Engineer: The target is the FMN-dependent NADH-azoreductase from Salmonella, with this sequence: MTYRDLGRTPPPHLREETFLVLGGKLMSTDAQTQSEVEGIRNAIAELSLCDILVIGAPMINHSVSSGLKTWIDQVCQAGLTFRFTSTGATGLLADRPAFIVSTRGGIYSDTRHRELDHQESYLRSTLNLMGITNVHILPTEGVDKTVPGRSLAEKNSLAQIPCMLAHAFNR

The starting minibinder is: EREEFRRVLERFKRRKERIEKRRKEGEGDDDDGVFVIFLDLLLFLLEQLMELMDELEEEKKRVKLVEAVDDDEEEEEEERR

Predicted starting complex, target first:
């Protein structure tokens, strides 16, 4: 098992020089850039070598946290985790189960607020870009609302976990 | 691999206990309740996943956990000793 605590120790912001070096468009001897390139290759290796991905992601401003976004910028790299084709892009990672645990204060699953949930759609799209399509998202909603309230929202989500895991492993 | 899995589970249990203690002592805030829910969900998911991998005799499956919750807790005590 490998674990990244992105809330405490997020990776650095992806700088243009580092991005260009990863893409083979720039040669750099700068120590900071070389360290960042190595960190990105390590993050990609960890993701590429895992058989099961688990993402713990609170909703922040309708989307992912800044810490999670920096990790996404580290691992989404053309030529490493996806490649461009004439018709779009194709993932370079083997498919694997991915489980996303999300919390949100509001309720976004209803018809009036569904289009405000940019977290679920972004995470699914980003994972799909890299070739991970076996994605299972568990949103725990309304934790700041009177209905359902924190206790019932948690209970409902806990109850879904065994079934979600069984489906992901064809059970 | 299962030993590292158990170490991560114990780390999350300690984080939950510290947050709950803080709340009982009146030092916590409203975000502490949301952090406890998040930790409960992750703990249960990881425990169920570990149990399922044991049932499938797939103990060599490698789990990657990426966790984006920011709390004020110290996470180093097990590693310093």
């Amino acid at each position: 098992m490998t674990y990244r605590d992105l809330g405490r120790t997020p990776p650095p912001h992806l700088r243009e020089e580092t991005f260009l070096v990863l893409g083979g468009k720039l040669m750099s001897t700068d120590a900071q850039t070389q360290s960042e390139v190595e960190g990105i290759r390590n993050a990609i290796a960890e993701l590429s070598l895992c058989d099961i991905l688990v993402i713990g992601a609170p909703m922040i401003n309708h989307s992912v946290s800044s810490g999670l976004k920096t990790w996404i910028d580290q691992v989404c790299q053309a030529g490493l985790t996806f490649r461009f084709t004439s018709t779009g892009a194709t993932g370079l990672l083997a498919d694997r189960p991915a489980f996303i645990v999300s919390t949100r204060g509001g309720i976004y699953s209803d018809t009036r607020h569904r289009e405000l949930d940019h977290q679920e759609s972004y995470l699914r799209s980003t994972l799909n870009l890299m070739g991970i399509t076996n994605v299972h998202i568990l949103p725990t909603e309304g934790v700041d609302k009177t209905v359902p309230g924190r206790s019932l929202a948690e209970k409902n989500s806990l109850a879904q976990i065994p079934c979600m895991l069984a489906h992901a492993f064809n059970r | 691999e299962r030993e590292e899995f158990r170490r991560v589970l114990e780390r999350f249990k300690r984080r939950k206990e510290r947050i709950e203690k803080r709340r009982k002592e009146g030092e916590g805030d409203d975000d502490d309740g949301v952090f406890v829910i998040f930790l409960d969900l992750l703990l249960f998911l990881l425990e169920q996943l570990m149990e399922l991998m044991d049932e499938l005799e797939e103990e060599k499956k490698r789990v990657k956990l990426v966790e984006a919750v920011d709390d004020d807790e110290e996470e180093e005590e097990e590693e310093r000793r």

Where does it sit?

Analyst: The binder's strand, residues 62 to 67, pairs with two target strands, around T2 to R4 and I52 to G56. Its second helix covers a largely hydrophobic target surface including V101, L158, I161, L165 and F169, while its first helix rests on the target's M1 and Y3. All structures and outcomes here are computed, and none is measured.

Engineer: Each round is compared with the parent, the best design so far. What do D31P, M50F and L52Q do in the second helix?

Analyst: Predicted affinity falls. Binder positions 31 and 50 have no stable target contact before or after. L52 lies against the target's L165 and F169, whereas glutamine only grazes F169. A polar amide probably suits that greasy patch poorly, though the other substitutions could affect the helix itself.

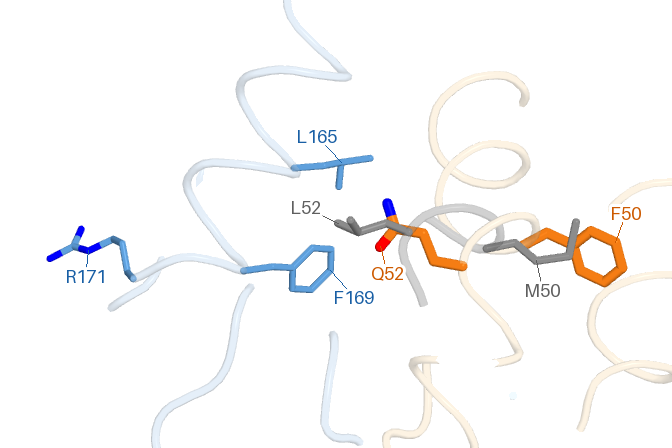
L52Q and M50F with target L165, F169 and R171; in close-ups, old side chains are gray, new ones orange and target residues blue. Throughout, dashed lines are the polar contacts of just the one model drawn; the discussion ignores those that don't recur across predictions.

Engineer: What about F44K and L49E in that helix, with D70I in a loop?

Analyst: Predicted affinity falls sharply, and the binder cannot be placed reliably. In the parent, F44 covers the target's L158, I161 and P162, and L49 covers I52, L165 and F169; D70 hardly meets the target. Burying charges on those nonpolar surfaces is the likely cost, but no substitution is isolated.

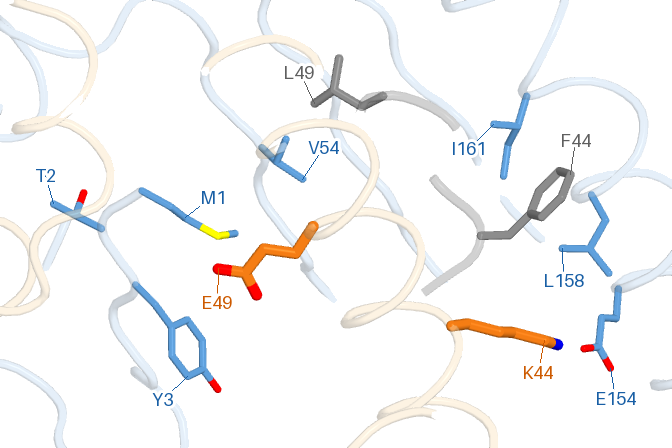
L49E and F44K laid onto the parent's pose, with target residues including V54, L158 and I161.

Engineer: And K64V alone, in the strand?

Analyst: Predicted affinity holds about level, so the parent stays. Valine gives up the lysine's salt bridge to target E46 and hydrogen bond to T2, but escapes the like charge of R4. It keeps the backbone bonds to I52 and V54 and still touches E46, C50 and L53. These changes may offset each other.

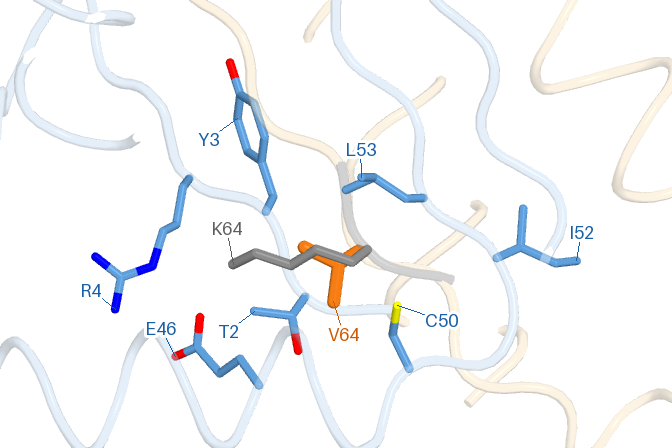
K64V with target T2, R4, E46, C50 and L53.

Engineer: How do E1M, Q48K and E67T fare together?

Analyst: They leave predicted affinity essentially unchanged and are not kept. The binder's first residue loses its hydrogen bond to the target's M1 backbone, and position 48 trades contact with I161 for a brush against L165. In the strand, T67 retains the hydrogen bond to target Y3 and the backbone pairing, while removing a negative charge near D5. Small gains and losses may cancel.

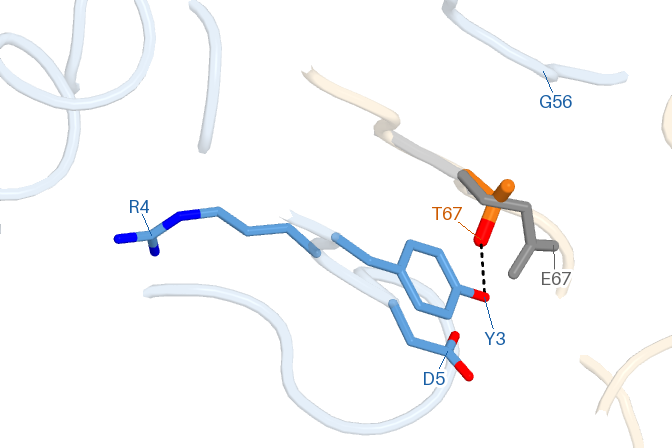
E67T with target Y3, R4, D5 and G56.

Engineer: Next come I37E in the second helix, E58L in the following loop, and K64V again.

Analyst: Predicted affinity rises, and this becomes the parent. E37 gains a hydrogen bond to target S151, although it sits near the like-charged E154. L58 reaches the target's F169, where glutamate had no lasting contact, plausibly extending the hydrophobic cover. V64 keeps the strand pairing. Since K64V alone was neutral, the gain probably involves I37E, E58L or both.

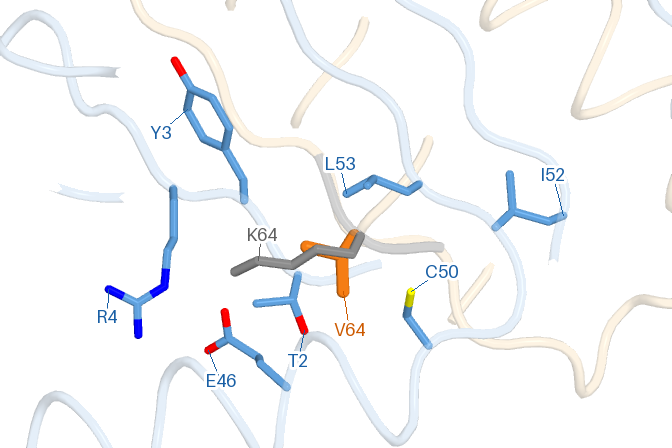
K64V with target residues including C50, I52 and L53.

Engineer: What does R62T do at the start of the strand?

Analyst: It makes predicted affinity fall. R62 forms backbone hydrogen bonds with the target's D51 and I52. Threonine touches I52 but bonds to the T2 backbone instead, and the binder's M53 and L58 lose their contacts with I52 and F169. Threonine generally suits strands, so the cost may lie in this local rearrangement.

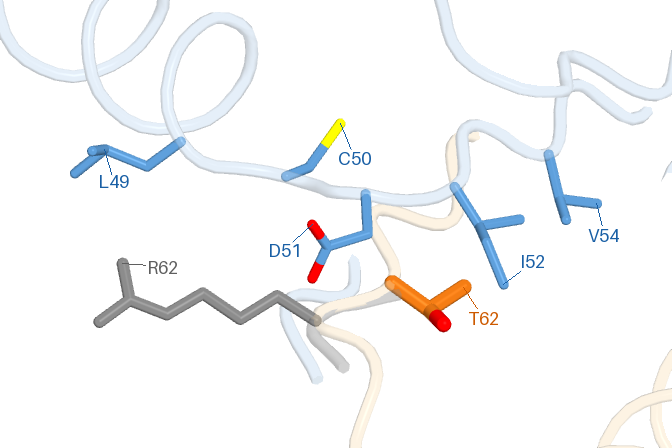
R62T with target L49, C50, D51, I52 and V54.

Engineer: And R15K in the first helix, with F38R and L45Y in the second?

Analyst: Here too predicted affinity falls, and the binder shifts position. K15 gains a salt bridge to target D5. R38 leaves the phenylalanine's spot on G56 and V101 for R104 and V143. Y45 abandons the target's F99, L138, I161 and L165 for T140, E154, S157 and L158. These more polar side chains may fit the hydrophobic spots poorly, though their effects cannot be separated.

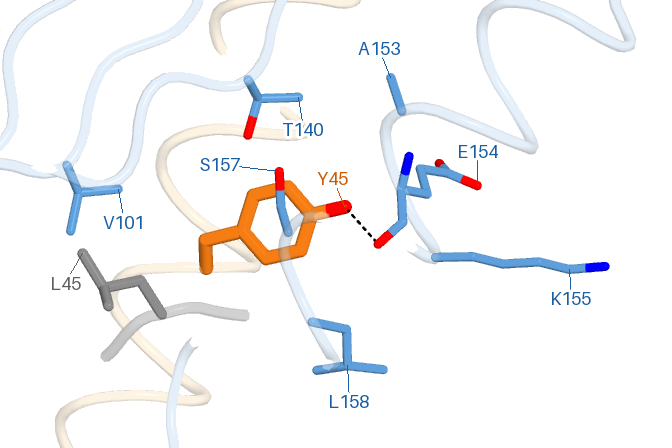
L45Y with target T140, E154, S157 and L158, the parent laid onto the new pose.

Engineer: What happens with L49P alone?

Analyst: There is a steep fall in predicted affinity, with no dependable pose. The binder's L49 had rested on target I52 and F169. Proline lacks both leucine's reach and the backbone NH that a helix needs, so it probably disrupts the contact and the helix together. Both replacements tried here, charged and helix-breaking, belong to designs that lose their pose.

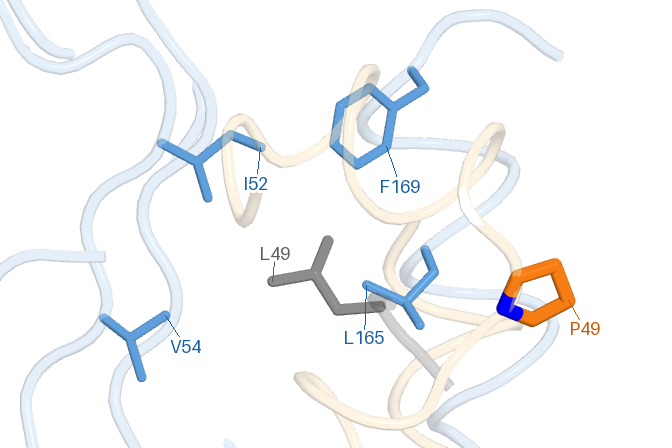
L49P laid onto the parent's pose, with target I52, V54, L165 and F169.

Engineer: How about F38M?

Analyst: Predicted affinity rises, making this the new parent. Methionine keeps the phenylalanine's contacts with target G56, V101 and T103 and adds A57, P58 and S102. A flexible, nonpolar chain probably follows this surface better than a rigid ring, without the charge that arginine brought. The binder's R11 and R15 also gain hydrogen bonds to target Y3.

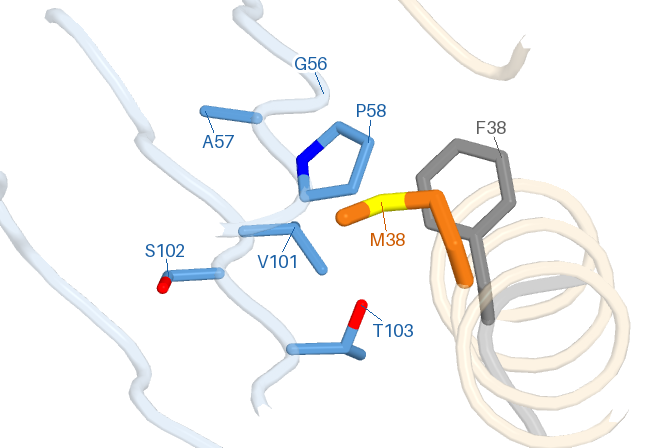
F38M with target G56, A57, P58, V101, S102 and T103.

Engineer: What about V34L, F35Y and L41R, all in the second helix?

Analyst: The fall in predicted affinity is large, and the pose moves. L41 had nestled among the target's V101, T140, S157 and L158; arginine leaves them for a salt bridge with E154. L34 loses the valine's backbone bond to target T103, and position 35 moves from P58 to I60. The salt bridge may be poor payment for the lost packing, but all three substitutions are suspects.

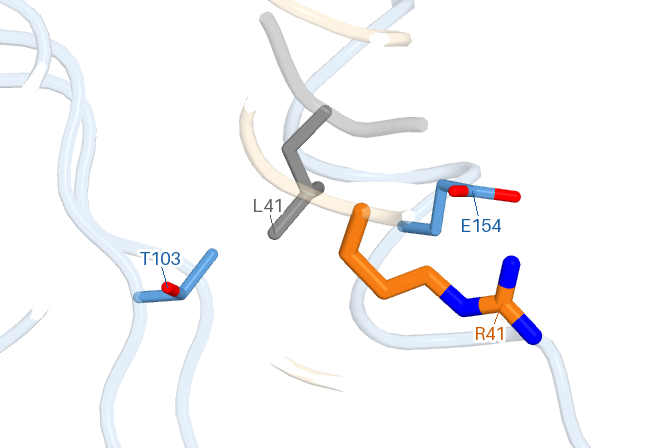
L41R with target T103 and E154, the parent laid onto the new pose.

Engineer: Suppose V34L and L41R come with V63A in the strand instead?

Analyst: Again predicted affinity falls a long way. R41 pairs with target E154 but also approaches the positive R150, and L34 again loses T103. A63 keeps the target's M1 but loses I52. So a large loss can occur without F35Y.

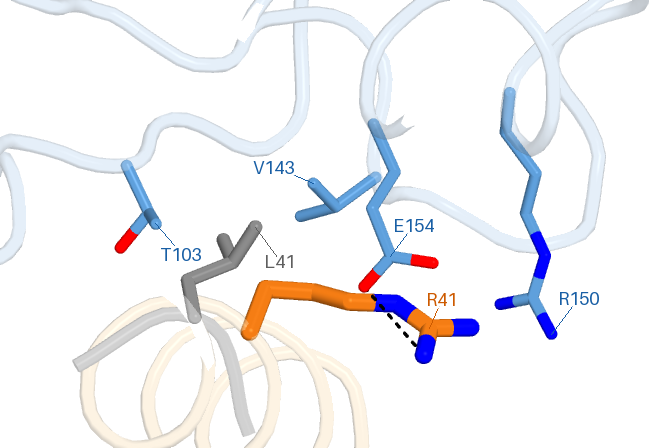
L41R with target T103, V143, R150 and E154, the parent laid onto the new pose.

Engineer: And V63A by itself?

Analyst: Predicted affinity falls, though less than in the previous round. Alanine preserves the backbone bond to target T2, but no longer reaches the M1 and I52 that valine touches. Strand pairing apparently needs side-chain packing too. The milder loss suggests that V34L, L41R or both added to the earlier one.

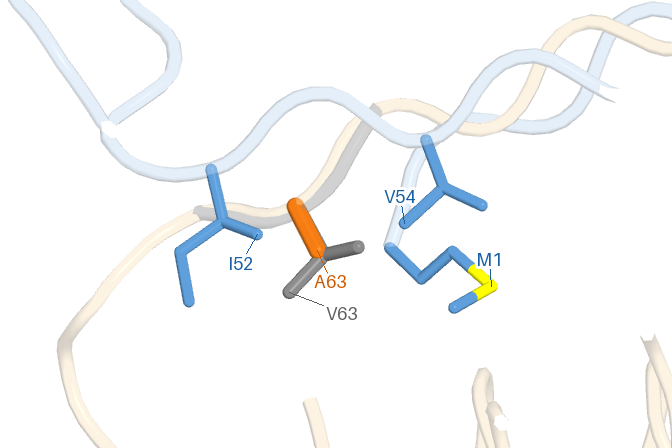
V63A with target M1, I52 and V54.

Engineer: What if L41R joins V66I in the strand and A68S just beyond it?

Analyst: That combination brings a fall in predicted affinity. This time R41 stays by the target's V101 and L158 and hydrogen-bonds to T140 and S157, while the binder's M38 loses V101 and S102. I66 loses target I55, and S68 exchanges a backbone bond with G56 for a hydrogen bond to S65. Every design with L41R loses ground, which suggests leucine suits this pocket better, although that substitution is never tested alone.

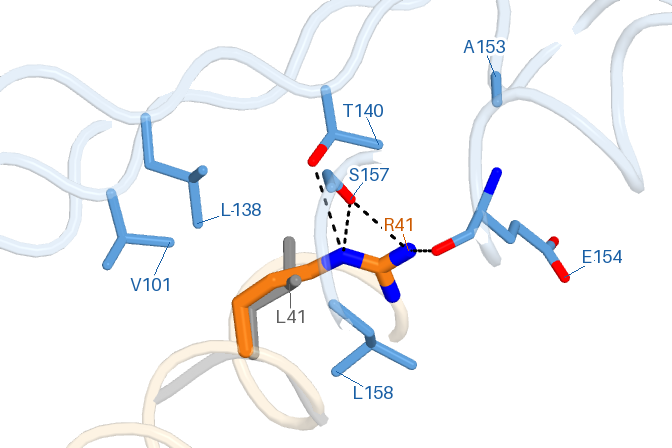
L41R with target V101, T140, E154, S157 and L158.

Engineer: How do F12Y and L46A, one in each helix, fare with V69L in the loop?

Analyst: Predicted affinity falls heavily. Y12 still lies on target Y3, and position 69 only skims the target with either side chain. A46 loses leucine's contact with the target's M1, as does the binder's E4. Loosened packing around M1 may contribute, but the contacts do not fully explain so large a loss.

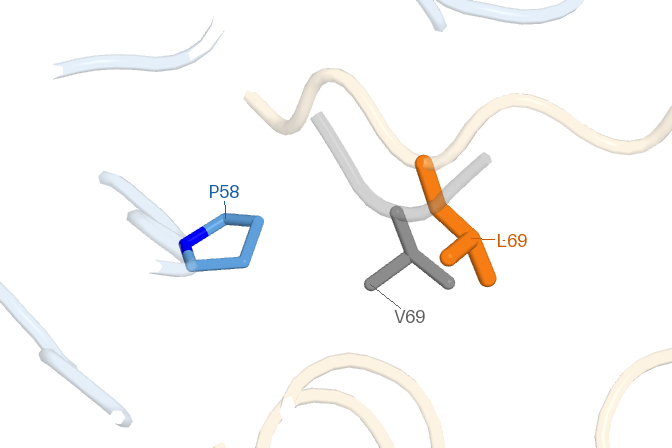
V69L with target P58.

Engineer: And V64L?

Analyst: With leucine there, predicted affinity falls and the binder shifts. It keeps valine's contacts and adds target T2 and L47, yet the binder's E4, F5 and V8 all come off the target's M1. Length alone seems an unlikely cause, since lysine was tolerated. Leucine's branching farther from the backbone may be what fits awkwardly.

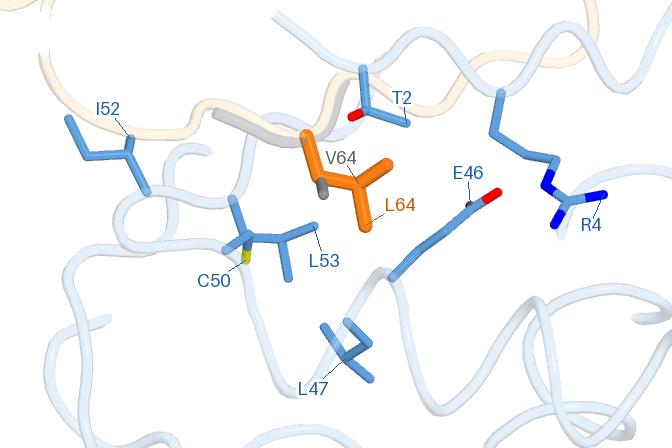
V64L with target T2, E46, L47, C50 and L53.

Engineer: Which design comes out best overall?

Analyst: The one carrying I37E, F38M, E58L and K64V. Its predicted affinity is far above the start's, and its interface is modelled with confidence. The sequence is: EREEFRRVLERFKRRKERIEKRRKEGEGDDDDGVFVEMLDLLLFLLEQLMELMDELELEKKRVVLVEAVDDDEEEEEEERR

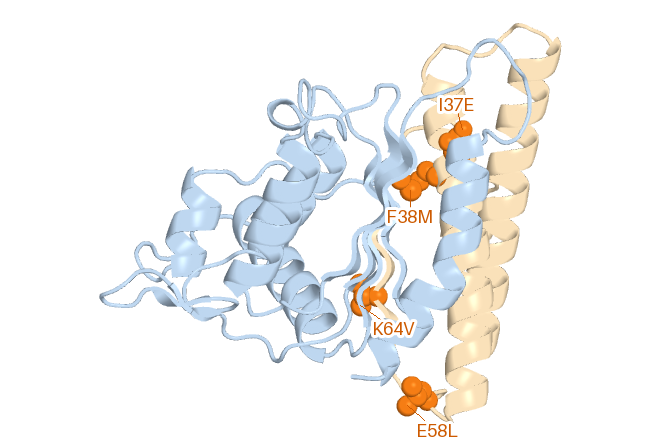
The final complex, with the target pale blue, the binder pale orange and side chains that differ from the start as orange spheres.

Engineer: So what does this target want from a binder?

Analyst: The predictions favor a paired strand beside a helix with a hydrophobic face. In the binder's strand, they favor arginine over threonine at 62, valine at 63 to reach the target's M1 and I52, and valine or lysine over leucine at 64. In the helix, they favor flexible methionine at 38, against target G56 to P58 and V101 to T103, and an unbroken turn at L49.

Evidence from combined substitutions also supports nonpolar side chains at binder positions 34, 41, 44, 45, 46 and 52, with E37 near target S151 and L58 on F169. The predictions argue against charges on that hydrophobic face, proline in mid-helix, and trimming the side chains around the target's M1. A new salt bridge or extra contact is no guarantee of higher predicted affinity when existing packing is lost.